The target is the VPS37 C-terminal domain-containing protein from Platyhelminthes.

Target sequence: MSGNQDDIDDKEQGNIQSSASVLSDISILNIAKALTENDMRVFLLLNIPLTICINNYEEMRTFNQREAAFSQKTLMYWKKLRETVKDDIKIAELEYALRQSDHKELADILVERNRMNLEITRDLLQK

Starting antibody Fv, numbered sequentially along each chain: VH: EVTLKESGPALVKPTQTLTLTCTFSGFSLSTGFFAAGWIRQPPGKALEWLANIISGDIKQYNPSLKNRLTISKDTSKNQVVLTMTNMDPVDTATYYCARLSANGFTVWGQGTMVTVSS VL: DIQMTQSPSSLSASVGDRVTITCLASEDIYKLLAWYQQKPGKAPKLLIYAADKLASGVPSRFSGSGSGTDYTLTISSLQPEDFATYYCQQYLTTPLTFGGGTKVEIK

In silico complex, binder last:
């Protein structure tokens, strides 16, 4: 049972090795959850089109969604927009945007978890 | 209904600083999300984007204008303000403000003609 | 910076003609393209956004198409009030850039 699990993980890891753990959907959704509406600057520094940011913000307000819905949708759009870009470049872009937007601590978490090849989990951000 | 109106001097001498205001009607800059921009058009020529201002005091500038631009808001007057330093005759144009939405520049002011000459 | 190249720079057509105007972006803009109409002495008016979506209140004879770098504005049956200059504009990234314009003259 346990030995077969290791082999299965290696084969599935081969299919997933194109994505850094800090850029997984779970990691991106948790990063976005730590952002607020005041963090529009993060998205613009990531070169997300302003009209996409406006659309997602207005959608959140129109449907009375939580603020996290705006940030999560917008950062997931960035991930899709940049899907052909190497992970190291995307991680550097995200780190820069966070540091320039007064999110030094989140940027430090991003860098440390990336060095460890681990996902960003919700417990790291609830302090 | 949201409307925008530009105001400012019609004539500016070379080297002077231009200040333009865009007054919003039907929308309050103090109570909600907004995005607005400035676009200019020299006589007989194409449109040129200058700057955007977005809620949260976020600003975007055309880099070709070498830090000559400052965009700001004055919520007490419900205005967006553009300043442009070191004016030159090539800056002669009609200056428009426009509201930026998810659908692009959806509402435009009527424009104000600014002539730069001695 | 993303350059927008419009063609033709001007054209003359008769009422009822089908008119097409093209706009080429220097790189993929992912359909983040708008078309504006400007009549003499007036501010531009938004016609098309997102390459192919009609702005509110715009007559259905106007349509947009395209993807990647190649975009087209079509007027299916030209009317006298369509005499204007038309501009494309990309809004993928700053600086936001406009095409050089296409002047449409009615014969």
């Amino acid at each position: 049972m346990s030995g077969n699990q290791d082999d299965i993980d290696d084969k599935e890891q081969g299919n997933i090795q194109s994505s850094a753990s800090v850029l997984s959907d779970i990691s991106i959704l948790n990063i976005a959850k730590a952002l607020t509406e005041n963090d529009m600057r993060v998205f613009l520094l990531l070169n997300i089109p302003l009209t996409i940011c406006i659309n997602n913000y207005e959608e959140m307000r129109t449907f009375n969604q939580r603020e996290a819905a705006f940030s999560q949708k917008t950062l997931m759009y960035w991930k899709k927009l940049r899907e052909t870009v190497k992970d190291d470049i995307k991680i550097a872009e995200l780190e820069y945007a966070l540091r320039q937007s007064d999110h030094k601590e989140l940027a430090d978490i991003l860098v440390e978890r990336n060095r460890m090849n681990l996902e960003i989990t919700r417990d790291l951000l609830q302090k | 209904e949201v409307t925008l109106k530009e105001s400012g001097p019609a004539l500016v001498k070379p080297t002077q600083t231009l200040t333009l205001t865009c007054t919003f009607s039907g929308f309050s800059l103090s109570t909600g999300f907004f995005a607005a921009g400035w676009i200019r058009q020299p006589p007989g020529k194409a449109l040129e984007w200058l700057a955007n201002i977005i809620s949260g005091d976020i600003k975007q500038y055309n880099p070709s204008l070498k830090n000559r631009l400052t965009i700001s808001k004055d919520t007490s007057k419900n205005q967006v303000v553009l300043t442009m330093t070191n004016m030159d005759p090539v800056d002669t144009a009609t200056y428009y403000c426009a509201r930026l939405s998810a659908n692009g520049f959806t509402v435009w002011g009527q424009g104000t003609m600014v002539t730069v000459s001695s | 910076d993303i350059q927008m190249t419009q063609s033709p720079s001007s054209l003359s057509a008769s009422v009822g003609d089908r008119v097409t105007i093209t706009c080429l972006a220097s790189e993929d803009i992912y359909k983040l393209l708008a078309w504006y109409q400007q009549k003499p002495g007036k501010a531009p008016k938004l016609l098309i956004y997102a390459a192919d979506k009609l702005a509110s209140g715009v007559p259905s004879r106007f349509s947009g198409s395209g993807s990647g770098t190649d975009y087209t504005l079509t007027i299916s049956s030209l009317q006298p009030e369509d005499f204007a200059t038309y501009y494309c504009q990309q809004y993928l990234t700053t600086p936001l850039t406009f095409g050089g314009g296409t002047k449409v003259e009615i014969k």

All structures and binding effects described here are computed, and none has been measured.

## Step 1: H:I54

Q: On the antibody's heavy chain (H:), H:I54 of CDR-H2 rests against target L50. What does the swap H:I54→Y do?

A: The variant underperforms badly in silico, so the starting design remains the reference, the best design so far. The model cannot place the variant on the target with confidence. Tyrosine may be too bulky for a site that suits isoleucine.

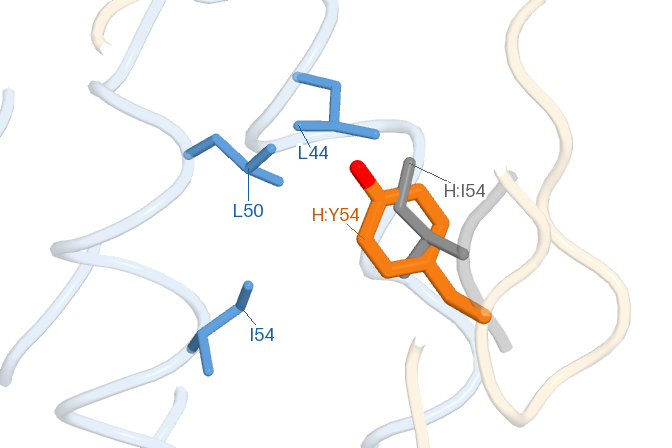
H:I54→Y, with the old side chain in gray, the new one in orange, and target L44, L50 and I54 in blue. Here and below, any dashes link polar atoms that lie close in one sampled model; some don't hold up in repeat predictions, and the text doesn't count them.

## Step 2: H:A35

Q: H:A35 in CDR-H1 just grazes target I54. How does H:A35→S fare?

A: The modelled interaction gets much weaker, and alanine stays. No reliable bound structure emerges. Serine adds only a hydroxyl, so one possible cause is a polar group left without a partner beside a hydrophobic surface.

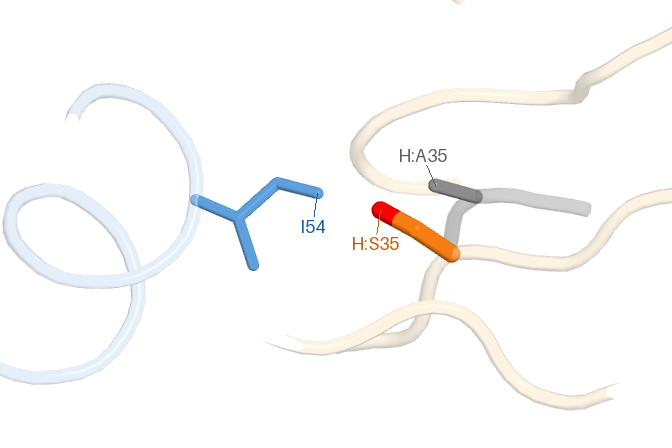
H:A35→S beside target I54.

## Step 3: H:Q60

Q: H:Q60 in CDR-H2 lightly touches target L44 and L50. What follows from H:Q60→Y?

A: The design is far inferior by the score, and the swap is dropped. Its placement on the target is too uncertain to assign contacts. Nearby leucines might seem to welcome an aromatic ring, but rigid tyrosine perhaps cannot fit where flexible glutamine does.

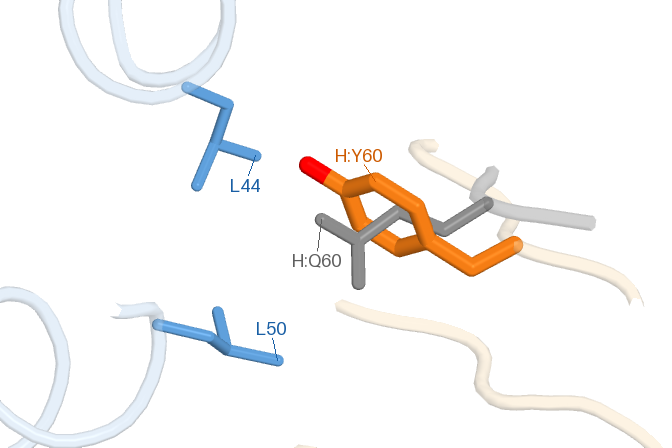
H:Q60→Y with target L44 and L50.

## Step 4: H:A102

Q: H:A102 in CDR-H3 sits against target N55. What is the effect of H:A102→V?

A: By the model, this variant is much less likely to bind, and the reference is unchanged. There is again no dependable pose. Since alanine already meets the target, valine's two extra methyl groups may crowd the helix carrying N55.

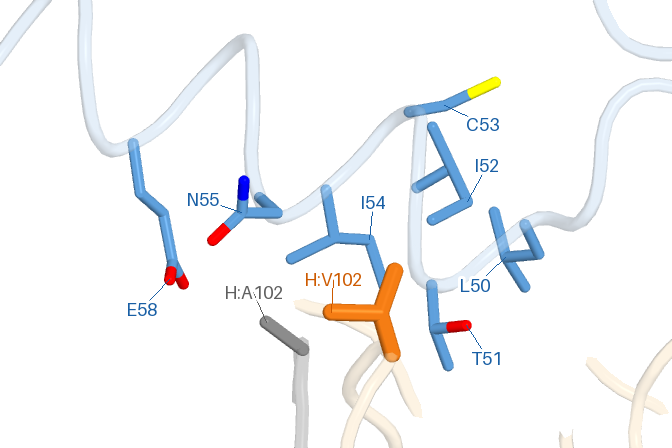
H:A102→V laid onto the earlier design's pose, with target residues including T51, I54, N55 and E58.

## Step 5: L:L92

Q: On the light chain (L:), L:L92 of CDR-L3 only brushes target N47 and P49. What happens with L:L92→F?

A: The modelled interface improves greatly, and this design becomes the reference. L:F92 packs against target P49, in a loop, and L81, in a helix. Aromatic faces pair well with proline rings, and the larger side chain probably bridges a nonpolar patch that leucine hardly reaches.

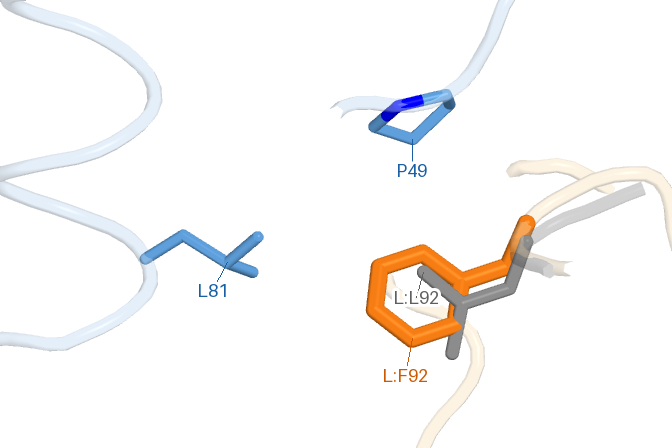
L:L92→F with target P49 and L81.

## Step 6: L:F92

Q: L:F92 now lies against target P49 and L81. How does L:F92→K compare?

A: It underperforms the reference in silico by a wide margin, so phenylalanine is kept. Lysine loses L81 and retains only a faint contact with P49. It has length, but a flexible chain with a charged tip is probably a poor substitute for a flat hydrophobic face.

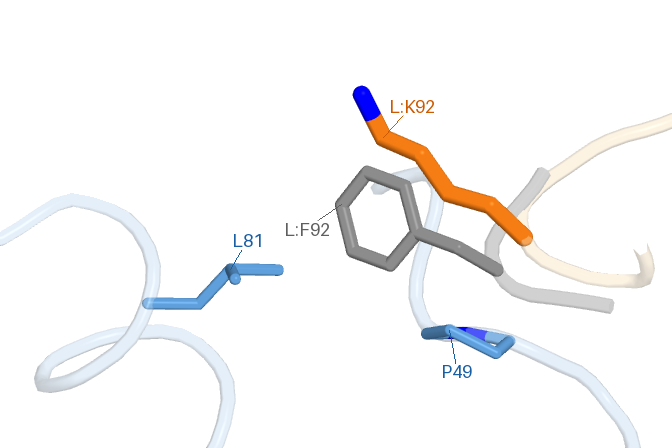
L:F92→K near target P49 and L81.

## Step 7: L:F92

Q: With the ring of L:F92 still spanning target P49 and L81, what does L:F92→A do?

A: The modelled interaction gets far weaker, and the swap is discarded. Alanine scarcely reaches P49 and misses L81. Because it removes the ring without adding charge, it suggests that lost packing alone is enough to cause a large drop.

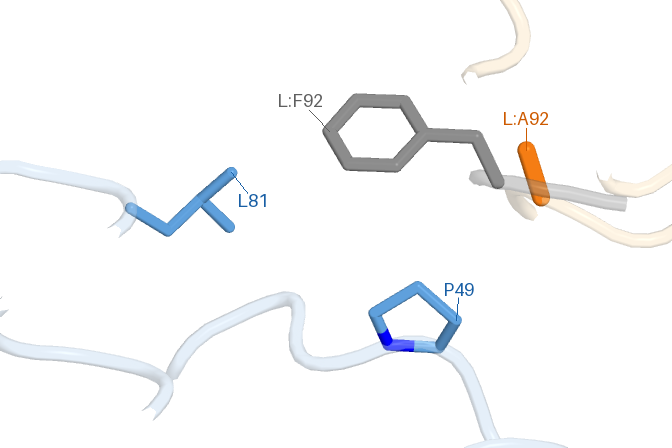
L:F92→A beside target P49 and L81.

## Step 8: L:L96

Q: L:L96 in CDR-L3 makes no consistent contact with the target. What comes of L:L96→W?

A: The variant is superior by the score and becomes the reference, carrying both L:F92 and L:W96. Tryptophan reaches target L50, which H:I54 also contacts. The large indole likely fills spare room and buries more of that leucine.

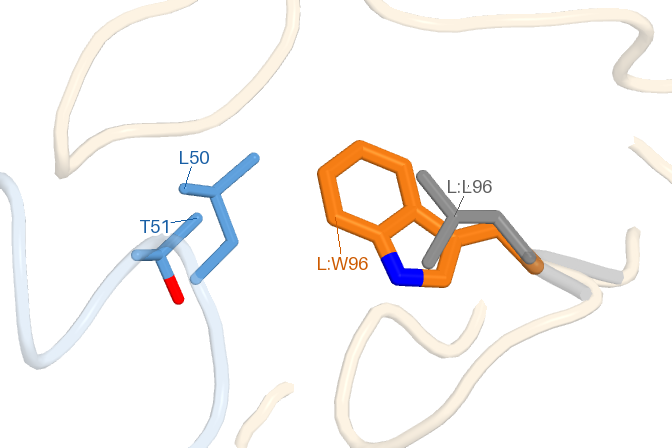
L:L96→W with target L50 and T51.

## Step 9: H:L100

Q: In the current reference, H:L100 of CDR-H3 leans on target I54. How does H:L100→I turn out?

A: It outperforms the reference in silico and is carried forward with the two light-chain swaps. H:I100 packs against target L50 instead, and elsewhere the backbone of H:G56 gains a hydrogen bond to target R41. Isoleucine matches leucine in size but branches closer to the backbone, so the gain may reflect a change of shape that reseats the antibody slightly.

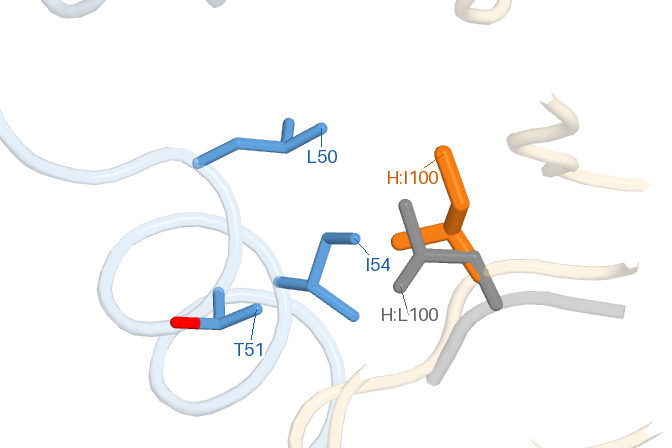
H:L100→I among target L50, T51 and I54.

## Step 10: H:I100

Q: H:I100 is in contact with target L50. What does H:I100→P bring?

A: The modelled interface deteriorates, and isoleucine stays. Proline gives up L50 and only skims target I54. Its shorter reach probably costs packing, and its constrained backbone may also alter the shape of CDR-H3.

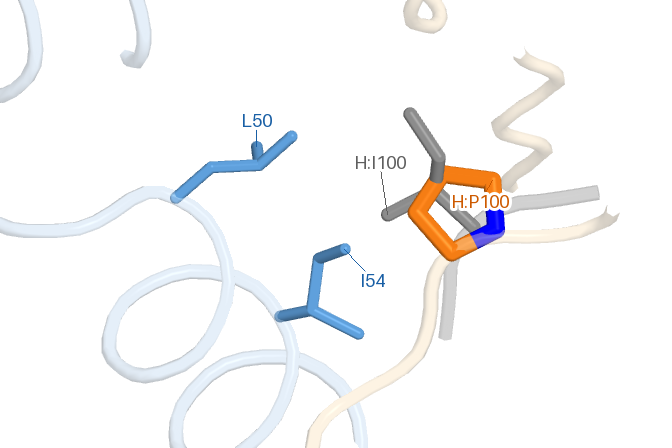
H:I100→P with target L50 and I54.

## Step 11: H:I54

Q: H:I54 still meets target L50, now alongside H:I100 and L:W96. How does H:I54→Y fare in this setting?

A: The design is much less likely to bind, by the model, and the reference holds. This time contacts can be assigned: tyrosine packs against target L44 and L50, while the hydrogen bond from the H:G56 backbone to target R41 disappears. The ring may push CDR-H2 out of position, consistent with the crowding proposed in step 1.

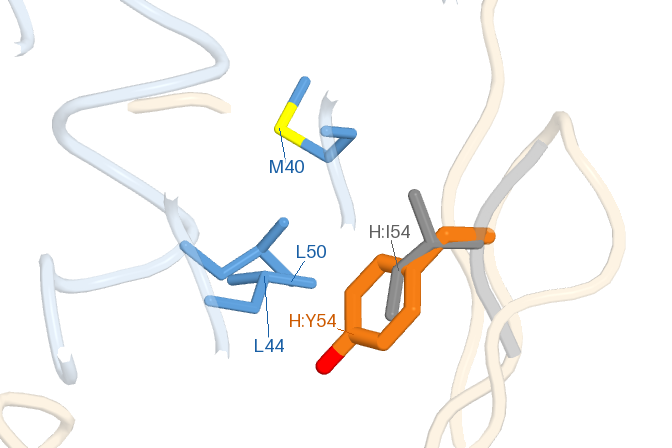
H:I54→Y with target M40, L44 and L50.

## Step 12: L:F92

Q: L:F92 continues to cover target P49 and L81. What is the result of L:F92→D?

A: The variant is inferior by the score and is set aside. Aspartate keeps just a marginal contact with P49, and a short, charged side chain presumably suits this nonpolar patch poorly. The drop is milder than with lysine or alanine, but those faced a different reference, so it does not show that aspartate is preferred to them.

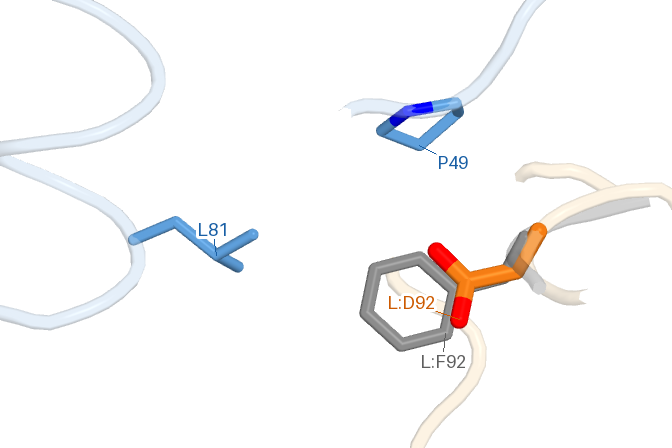
L:F92→D near target P49 and L81.

## Step 13: L:Y30

Q: L:Y30 in CDR-L1 rests on target L81. What changes with L:Y30→N?

A: The two designs perform about equally in silico, and the reference keeps tyrosine. Asparagine trades the packing on L81 for a hydrogen bond to target Y77, while a hydrogen bond between the H:D57 backbone and target R41 is lost. The gain and the losses may roughly cancel.

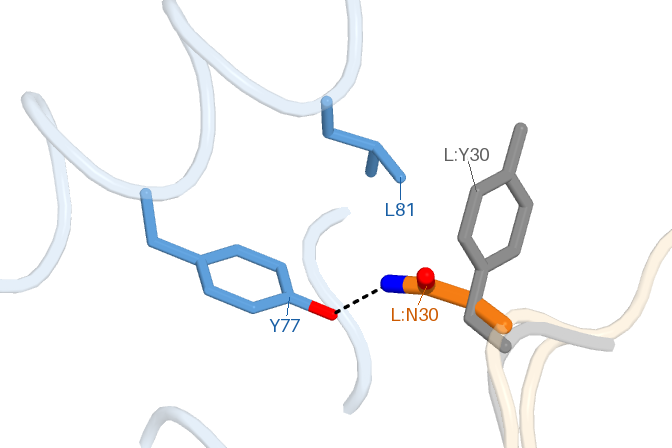
L:Y30→N with target Y77 and L81.

## Step 14: L:F92

Q: L:F92 engages target P49 and L81. With L:W96 and H:I100 present, what does L:F92→L, a return to the starting residue, do?

A: The modelled interaction gets weaker, so phenylalanine remains. Leucine once more makes only glancing contact with P49. Hydrophobicity alone seems insufficient here, and the ring's reach and shape appear to matter even after the other swaps.

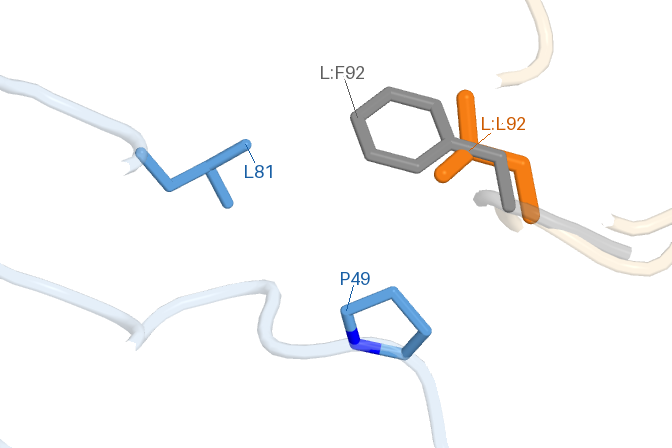
L:F92→L beside target P49 and L81.

## Step 15: H:G104

Q: H:G104 in CDR-H3 has slight contact with target T51. How does H:G104→Q compare?

A: It underperforms in silico, and glycine is retained. Glutamine touches T51 just as lightly, so the contacts do not explain the result. The loop may need glycine's small size or backbone freedom.

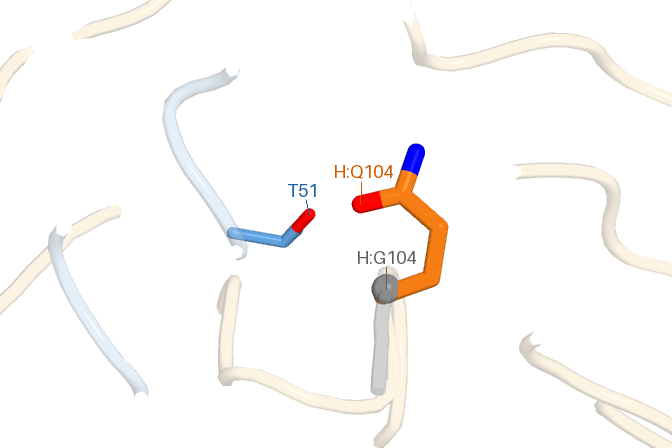
H:G104→Q next to target T51.

## Step 16: H:A36

Q: H:A36 in CDR-H1 has no sustained contact with the target. What is the effect of H:A36→V?

A: By the model, the variant is about as likely to bind as the reference, which stays as it is. Valine makes no lasting target contact either. The extra bulk is apparently accommodated away from the interface.

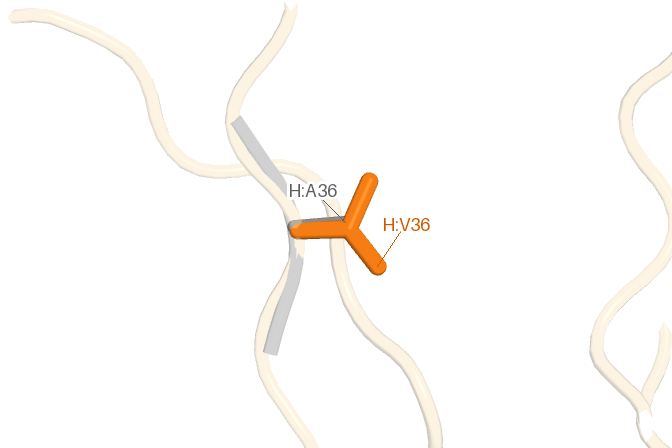
H:A36→V, with no target residue close enough to be drawn.

## What the predictions favor

The best design overall is the reference from step 9, which combines L:L92→F, L:L96→W and H:L100→I. It far outperforms the start in silico, and its interface is predicted with confidence.

Its sequence: VH: EVTLKESGPALVKPTQTLTLTCTFSGFSLSTGFFAAGWIRQPPGKALEWLANIISGDIKQYNPSLKNRLTISKDTSKNQVVLTMTNMDPVDTATYYCARISANGFTVWGQGTMVTVSS VL: DIQMTQSPSSLSASVGDRVTITCLASEDIYKLLAWYQQKPGKAPKLLIYAADKLASGVPSRFSGSGSGTDYTLTISSLQPEDFATYYCQQYFTTPWTFGGGTKVEIK

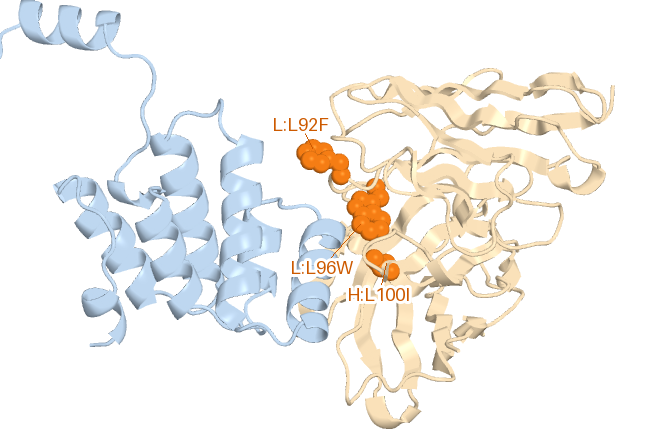
The whole final complex, with the target in pale blue, the antibody in pale orange and the side chains that differ from the start as orange spheres.

The predictions favor closely fitted hydrophobic side chains on this mostly helical site. Target P49 and L81 are best served by an aromatic ring, with L:F92 preferred to leucine, alanine, lysine and aspartate. Target L50 favors a cluster drawn from both chains: the large ring of L:W96 and the branched aliphatic H:I54 and H:I100.

Around these, H:F33 covers target M40, I54 and Y57, and H:I58 lies against target M40, R41 and L44. L:L32 meets target P49 and I52, L:Y91 meets target T51, and the backbones of H:G56 and H:D57 hydrogen-bond to target R41. None of these antibody positions is varied, so their preferences are untested. L:Y30, on target L81, tolerates asparagine, and H:A36 tolerates valine.

The model also favors small residues at H:A35, H:G104 and H:A102, which sits against target I54 and N55. The swaps to avoid are added bulk or polarity at those positions, tyrosine in place of H:I54 or H:Q60, proline in place of H:I100, and removal of the ring at L:F92.